# Reshaping a minibinder against an Avrilella DUF6314 protein

The target was a DUF6314 domain-containing protein from Avrilella dinanensis, possibly just one domain of it. Its site consisted mostly of β-strands, with a few adjoining loops, and the binder was a 90-residue miniprotein.

Target sequence: MKNSKDFFAGRWHFTRKIYHAETLYAQGEGEAVFMPSESDNKLIYNESGFIILAENQKQLPFHRSFLYGFEQEKITVFFNDGMDKGKLYQQYIYDKEKQLIQSVCEHLCVADGYDGKYFLTDGNSFRLETRIQGPKKDMFIHTFFRRI

Starting binder: MDKVEILKEGNEAVIRISNTDGSPLGIDVAIRVDKDGNATVSPSSRNPELQYASYELKHLEDGRIALVIDTPDGITEHVFRIDDVLKLLR

Predicted structure:
């Protein structure tokens, strides 16, 4: 029986494609790690890498940190960087039958129109799809993770 | 067009700079200035998939601070006089 915390724990290489209004805007790659924390039900997530803009090939580095909390089928993600550190980012529900982790639309914690899905394909890879829709946003972000 | 707001939060003056009009990977960043004129920069954590920018805060010799922002849309610079910002703290 797979525990979702145990699945995510470890180091991952990822590739990322960012679309704006269905047009490729940027793509990139990086590394992520879900590290053990003092709490048994939490992992500290750190990612770093770069994106390359499709239009002009400009390269921009990035770093992000989140705190993941795992409780039964619920996964709760908090910001762990920047000015909103400690605030709720998103909640997800794990559907073990579908091998899908999907955001809960009822929580408007940070961004309106946020929809996130983790597709758990096998023990060594997963795909994260994020759609962001708002007054000035129409973004789709596809991130593919492979275990290192 | 970058939007610039200056407000007081506790014992600090906060300069908020935001712009999402020109790029889907917009900016949202705060500069916090304490009563002694020490300044730090903190990008917004909101919309983490959209925060691909770098920020450099410089203290200039004449009592100004400059924030250089390198974004998908290019490089911009915002300059503030510390004395003007600190007027919010009395």
């Amino acid at each position: 029986m797979k525990n979702s915390k145990d699945f995510f724990a470890g180091r991952w290489h990822f590739t990322r494609k960012i679309y704006h209004a269905e047009t490729l805007y940027a793509q990139g790659e990086g590394e992520a790690v879900f590290m053990p924390s003092e709490s048994d039900n939490k992992l500290i997530y750190n990612e770093s890498g770069f994106i390359i803009l499709a239009e002009n090939q400009k390269q921009l580095p990035f770093h992000r940190s989140f705190l993941y909390g795992f409780e039964q089928e619920k996964i709760t993600v908090f910001f762990n960087d920047g000015m909103d550190k400690g605030k709720l980012y998103q909640q997800y529900i794990y559907d073990k039958e579908k091998q899908l982790i999907q955001s809960v639309c009822e929580h408007l914690c940070v961004a309106d129109g946020y929809d996130g899905k983790y597709f758990l394909t096998d023990g060594n890879s997963f795909r994260l799809e994020t759609r962001i829709q708002g007054p000035k946003k129409d973004m789709f972000i596809h991130t593919f993770f492979r275990r290192i | 067009m970058d939007k610039v707001e200056i407000l007081k939060e506790g014992n600090e003056a906060v300069i908020r700079i935001s712009n999402t009009d020109g790029s889907p990977l917009g900016i949202d960043v705060a500069i916090r200035v304490d009563k002694d004129g020490n300044a730090t920069v903190s990008p917004s954590s909101r919309n983490p998939e959209l925060q691909y920018a770098s920020y450099e805060l410089k203290h200039l010799e004449d009592g100004r601070i400059a924030l250089v922002i390198d974004t998908p849309d290019g490089i911009t610079e915002h300059v503030f006089r510390i004395d003007d910002v600190l007027k919010l703290l009395r």

The site mixed hydrophobic side chains, including I18, I51, F62, F79 and M139, with polar ones such as R16, Y89 and T130. One target loop presented D81, G82, M83 and D84. Binder residues 43 to 52 made most of the contacts, helped by loops around positions 24 and 71.

All structures were modelled and all binding effects predicted by scoring them, with nothing measured. Each variant was built on the best design so far, called the baseline, and compared with it.

## 1. S44W and R46Y

Two binder loop residues became aromatic: S44, which lay against target M83, and R46, which touched target V110. The variant scored far below the starting design and was dropped. No reliable bound arrangement emerged. The rings may have crowded the loop, but their effects could not be separated.

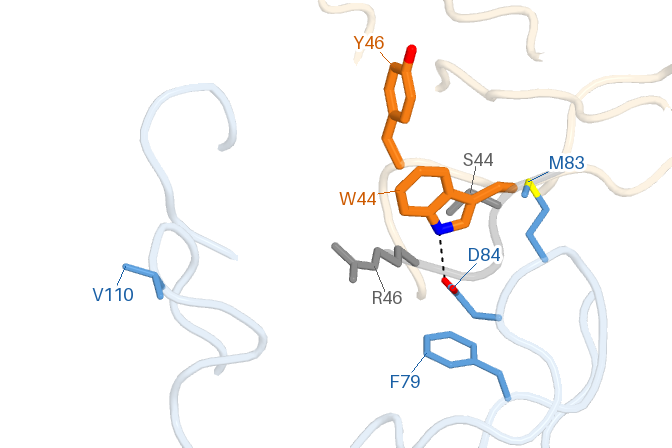
S44W and R46Y, with old side chains in gray, new ones in orange, and target F79, M83, D84 and V110 in blue. The close-ups each come from a single predicted structure, whose polar contacts are dashed; the text goes by what most predictions agree on, which may be fewer bonds.

## 2. N47D and T71D

Binder N47 hydrogen-bonded to target K137, and the backbone of binder T71 to target K58. Making both aspartate left the prediction about level, and the baseline stood. D47 formed a salt bridge with target K137 and a hydrogen bond to Y114, but sat near the target's negative D112. D71 kept the backbone bond. Either both replacements mattered little or their effects cancelled.

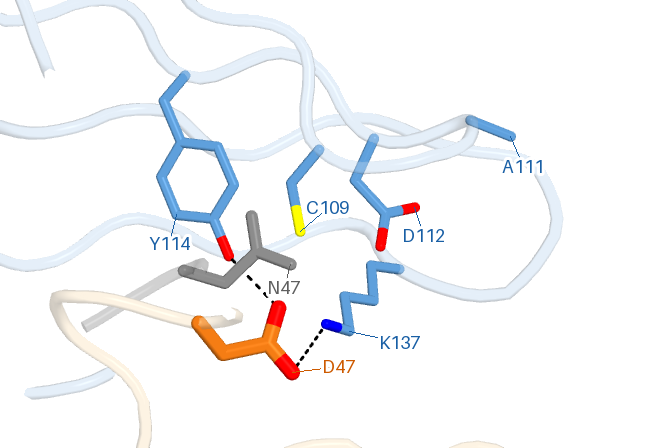
N47D beside target D112, Y114 and K137.

## 3. Y52F

This replacement removed the hydroxyl of binder Y52, a loop residue that hydrogen-bonded to target R16 and rested on I18, I51 and F62. The result was a predicted loss. Phenylalanine still met target I51 and F62 but lost R16 and I18, suggesting that the hydroxyl both supplied a polar contact and helped seat the ring.

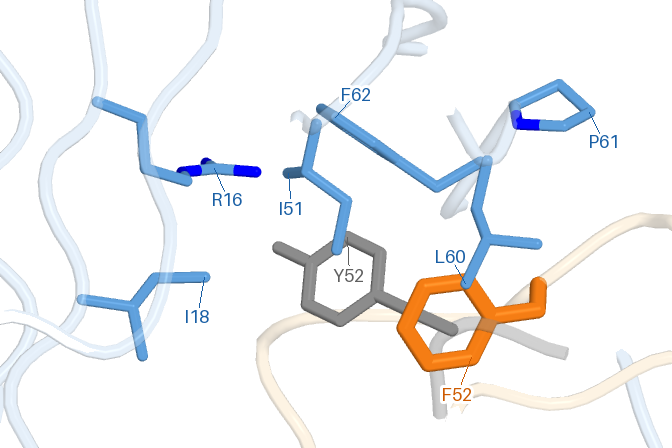
Y52F with target R16, I18, I51 and F62.

## 4. S45N and E61P

Binder S45 lay against target F79 and D84 and made hydrogen bonds with R64, D81 and D84. Binder E61, in a strand, had no persistent target partner. The variant scored about the same as the baseline and was not kept. N45 hydrogen-bonded to the target backbone at D81, M83 and D84 but gave up R64, plausibly an even exchange.

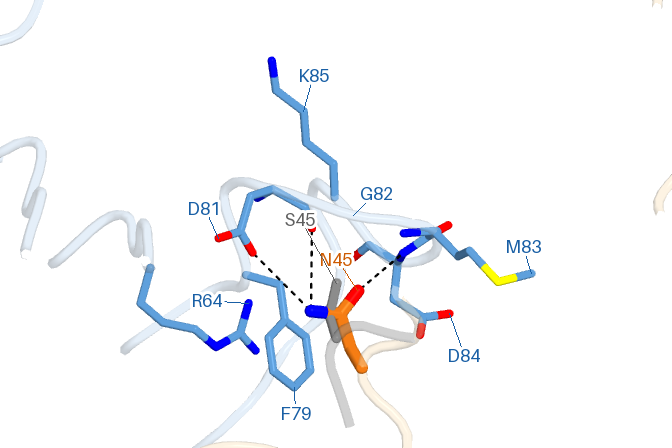
S45N among target R64, F79, D81, M83 and D84.

## 5. S42G and P72V

S42, in a binder strand, only grazed target M83, while binder loop residue P72 leaned on target L53 and L60. Together the replacements gave a predicted gain and became the baseline.

V72 kept both hydrophobic partners, and G42 just brushed target G82. Binder V14, A30 and R32 now gathered around target M83. Removing the serine side chain may have let that methionine settle against the binder's strands, although valine could also have been responsible for the gain.

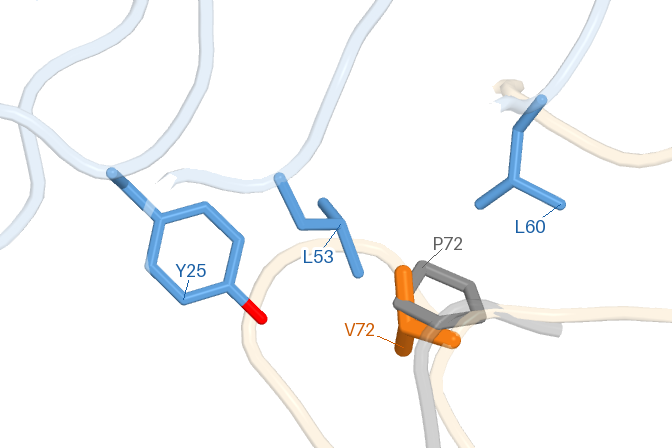
P72V with target Y25, L53 and L60.

## 6. P43L and S45T

Binder P43 touched target R64, D81 and G82 and shared a backbone hydrogen bond with M83. Binder S45 now contacted target F79 and hydrogen-bonded to D84. Replacing both brought a large predicted loss, and the binder could no longer be placed with confidence. Losing proline's restraint or adding a branched side chain at 45 may have disturbed the fit to the target loop.

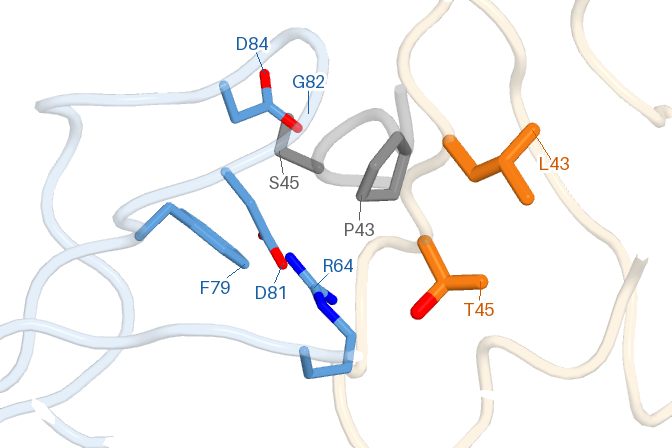
P43L and S45T with target R64, F79, D81, G82 and D84.

## 7. L25F

Binder L25, a loop residue resting on target Y25, was enlarged to phenylalanine. The variant scored below the baseline. Yet the ring kept Y25 and also reached target I18, I51 and M139, so the contacts did not explain the loss. Touching more hydrophobic residues was not enough.

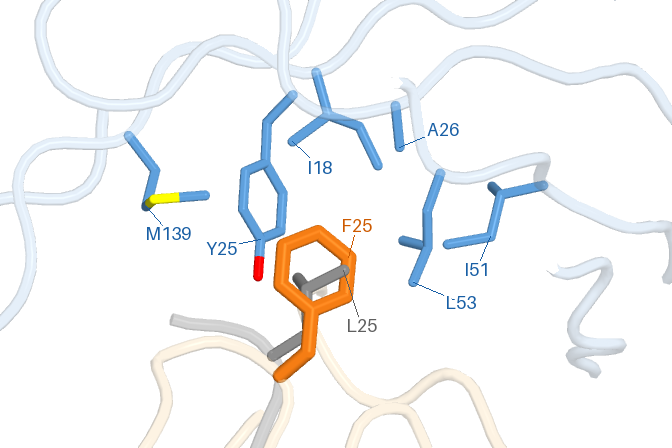
L25F among target I18, Y25, I51 and M139.

## 8. R16S

The binder's own R16, a strand residue, had touched target M83 at the start but had no consistent contact in this baseline. Shortening it to serine produced a predicted loss. S16 found no partner either, and binder S44 lost its contact with target M83. Arginine may have helped indirectly, by shaping the surface that received the methionine.

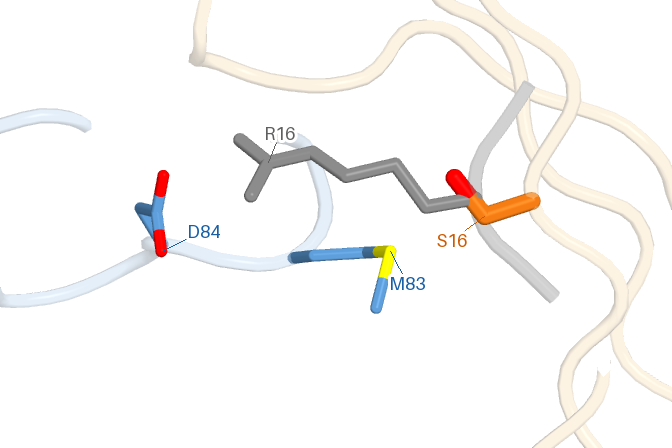
Binder R16S with target M83 and D84.

## 9. P48N and Y52Q

Binder P48 nestled against target F79, Y89 and Y114, with its backbone bonded to R64. Binder Y52 still joined target R16 to the I18, I51 and F62 patch. With amides at both positions, the design fell far below the baseline and yielded no trustworthy model of the complex. Flexible polar side chains were probably poor substitutes for rings on these surfaces, though either replacement could have dominated.

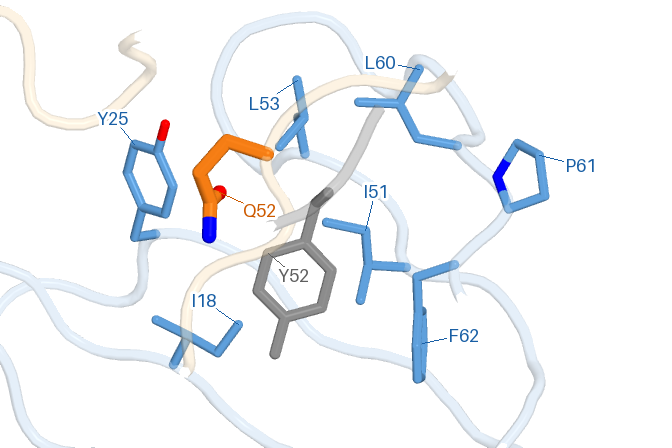
Y52Q with target I18, I51, L60 and F62.

## 10. P24E

Glutamate replaced binder P24, which sat in a loop against target H20, Y25 and M139. A predicted loss followed, even though E24 kept all three neighbours and added a hydrogen bond to H20. That bond perhaps failed to repay the cost of loosening the loop and putting a charge on a largely nonpolar patch.

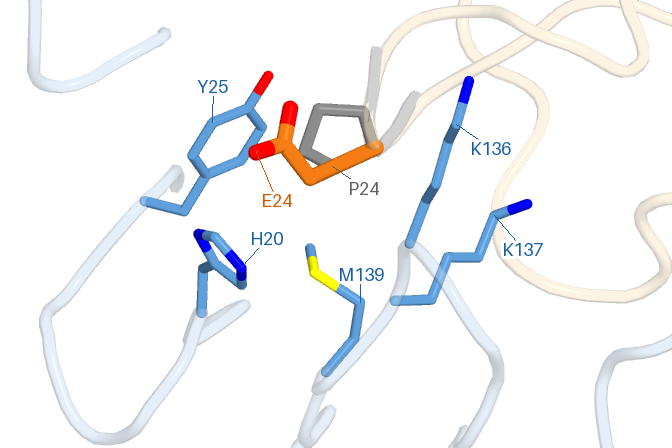
P24E beside target H20, Y25 and M139.

## 11. E49D and D70N

Binder E49 hydrogen-bonded to target Y89 and T130, and binder strand residue D70 formed a salt bridge with target K58. The double replacement scored below the baseline. The shorter D49 lost both hydrogen bonds and only skimmed target Y114 and I132, while N70 traded the salt bridge for a hydrogen bond. Lost reach, lost charge or both could account for the result.

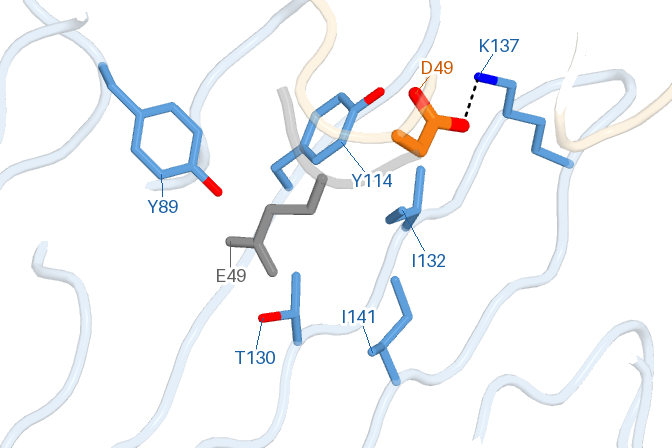
E49D with target Y89, Y114, T130 and I132.

## 12. S45D and S54T

Binder S45 lay against target F79 and D84, and binder S54, in a strand, touched target P61. This pair gave a predicted loss. D45 put a negative charge beside target D84, making repulsion a likely contributor. However, although T54 still touched P61, neighbouring binder A53 lost its backbone hydrogen bond to that proline, so either end could have mattered.

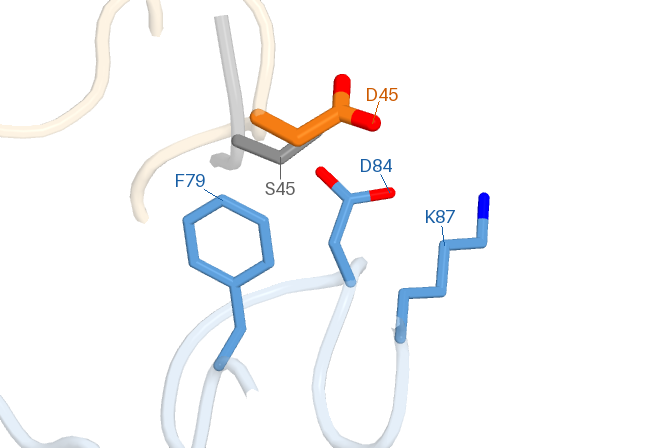
S45D beside target F79, D84 and K87.

## 13. P43D and E49Y

These replacements altered binder P43, against target R64, D81 and G82, and binder E49, the hydrogen-bond partner of target Y89 and T130. The predicted loss was large. D43 retained only the backbone bond to target M83. Y49 lay against target T130 and I141 but made neither of glutamate's hydrogen bonds. Two anchoring points thus seemed to have been compromised at once.

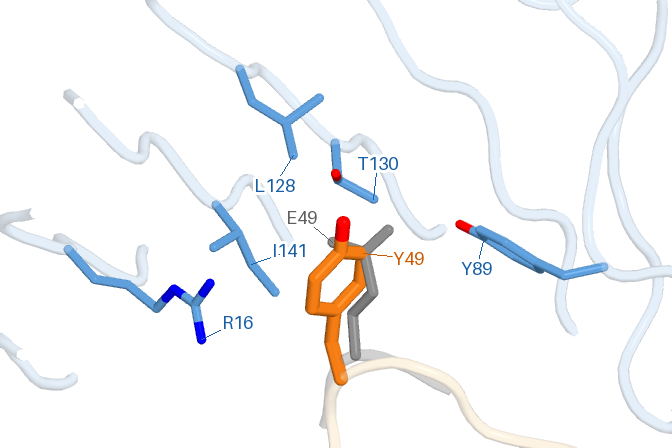
E49Y among target Y89, T130 and I141.

## 14. T71D

Binder T71, whose backbone hydrogen-bonded to target K58, became aspartate, this time alone. The variant scored above the baseline, and T71D was carried forward with S42G and P72V. The backbone bond persisted, and target L60 now touched binder Y52 instead of V72. Extra negative charge near the lysine may have helped, though no new salt bridge appeared.

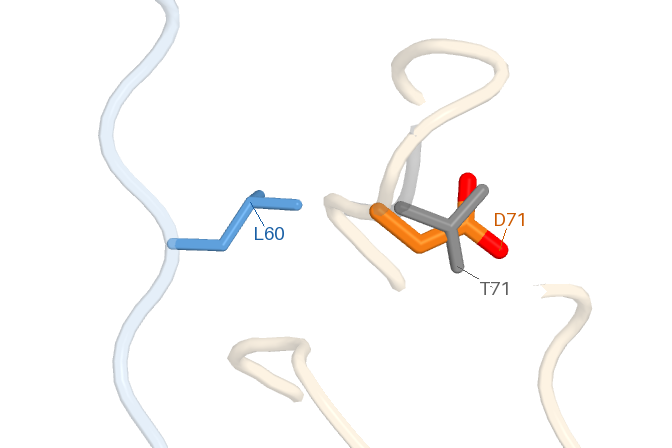
T71D with target L60.

## 15. L25I and P43L

Binder L25 rested on target Y25, and binder P43 still fitted against target R64, D81 and G82. The variant came in below the new baseline. I25 preserved its contact, whereas L43 kept only the backbone bond to target M83, as aspartate had. That pointed to proline's compact ring as the missing feature, without isolating it.

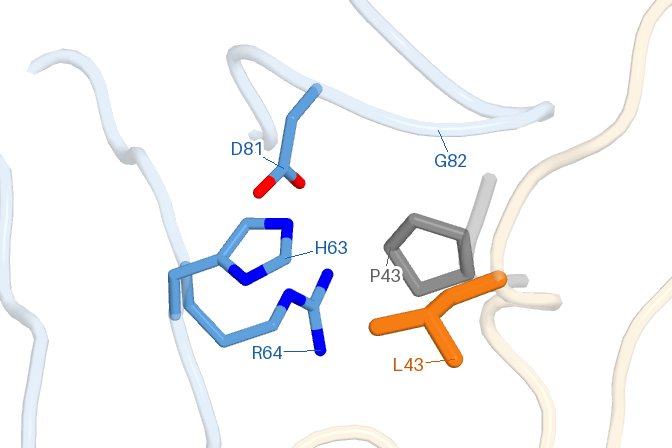
P43L beside target R64, D81 and G82.

## 16. S45A and G74D

Alanine removed the hydroxyl of binder S45, which hydrogen-bonded to target D84, and aspartate replaced binder G74, a loop residue in glancing contact with target K58. The design scored far below the baseline. A45 stayed against target F79 and D84 and kept its backbone bond, but the side-chain bond was gone. D74 still hardly reached K58. The missing hydroxyl may have mattered, or the loop may have needed glycine's conformational freedom.

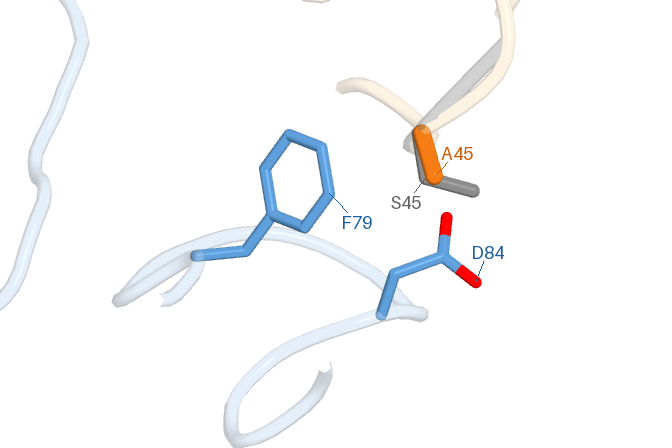
S45A with target F79 and D84.

## 17. N47D

In this baseline, binder N47 made only light contact with target R64, C109 and Y114. Changing it alone to aspartate led to a predicted loss. D47 again bonded to target Y114 and K137 while lying close to D112, and repulsion from that carboxylate plausibly outweighed the new bonds. In hindsight, N47D probably offset the benefit of T71D in variant 2.

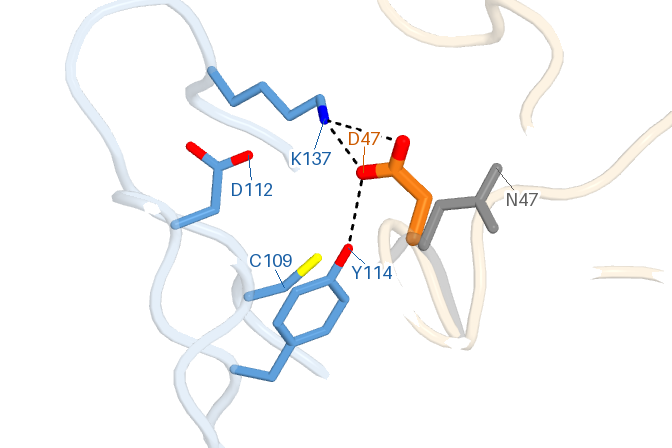
N47D among target C109, D112, Y114 and K137.

## 18. S23K and S45H

Binder loop residue S23 now only brushed target Y25, while binder S45 kept its contacts with target F79 and D84. The pair delivered a predicted gain, and both replacements were kept.

H45 remained against F79 and D84 and hydrogen-bonded to both the side chain and backbone of target D81. K23 scarcely touched target K137, but new backbone hydrogen bonds linked binder T20 to target K137 and binder P48 to target Y114. Binder L25 also reached target I18. Histidine offered the more direct explanation, although lysine may have helped by repositioning its own loop.

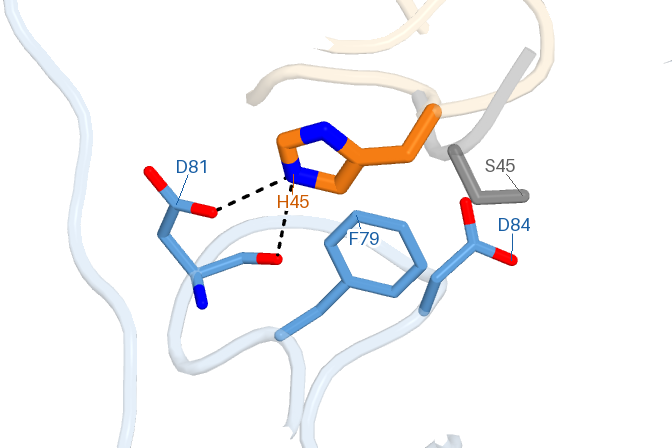
S45H with target F79, D81 and D84.

## The resulting design and what the target favored

Variant 18 was the best overall, carrying S23K, S42G, S45H, T71D and P72V. It scored far above the starting design, and its interface was predicted with confidence.

Final binder: MDKVEILKEGNEAVIRISNTDGKPLGIDVAIRVDKDGNATVGPSHRNPELQYASYELKHLEDGRIALVIDDVDGITEHVFRIDDVLKLLR

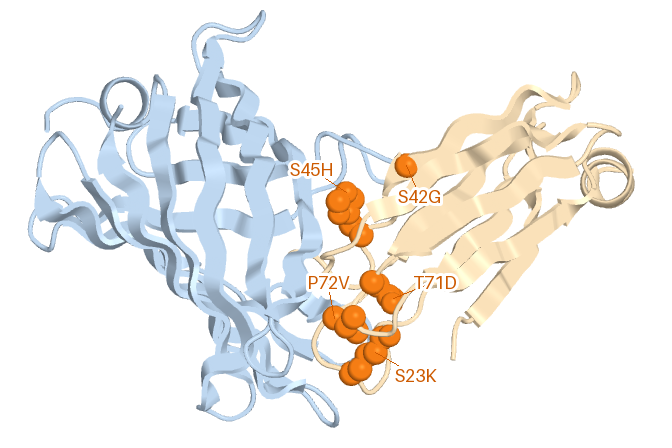
The whole final complex, with the target in pale blue, the binder in pale orange and side chains that differ from the start as orange spheres.

The predictions favored an interface carried by binder residues 43 to 52. Proline at 43 fitted target D81 and G82, and proline at 48 met the target's aromatic F79, Y89 and Y114. Glutamate at 49 had the reach for target Y89 and T130. Position 45 did best with a neutral hydrogen-bonding side chain: histidine in the best design, with serine or asparagine also accommodated. These preferences all rested on paired replacements. Single replacements gave firmer support to the binder's Y52, hydroxyl included, and to its P24, L25, R16 and uncharged N47.

Around that core, the predictions favored room for target M83 against binder V14, R16 and A30, with glycine at 42. They also favored acidic residues at binder 70 and 71 near target K58, and a hydrophobic residue at 72 against target L53. They argued against negative charge beside target D84 or D112, paired aromatics at binder 44 and 46, and exchanging the well-seated rings for flexible polar side chains. Extra contacts alone were a poor guide, since L25F, P24E and N47D each added some and still scored below their baselines.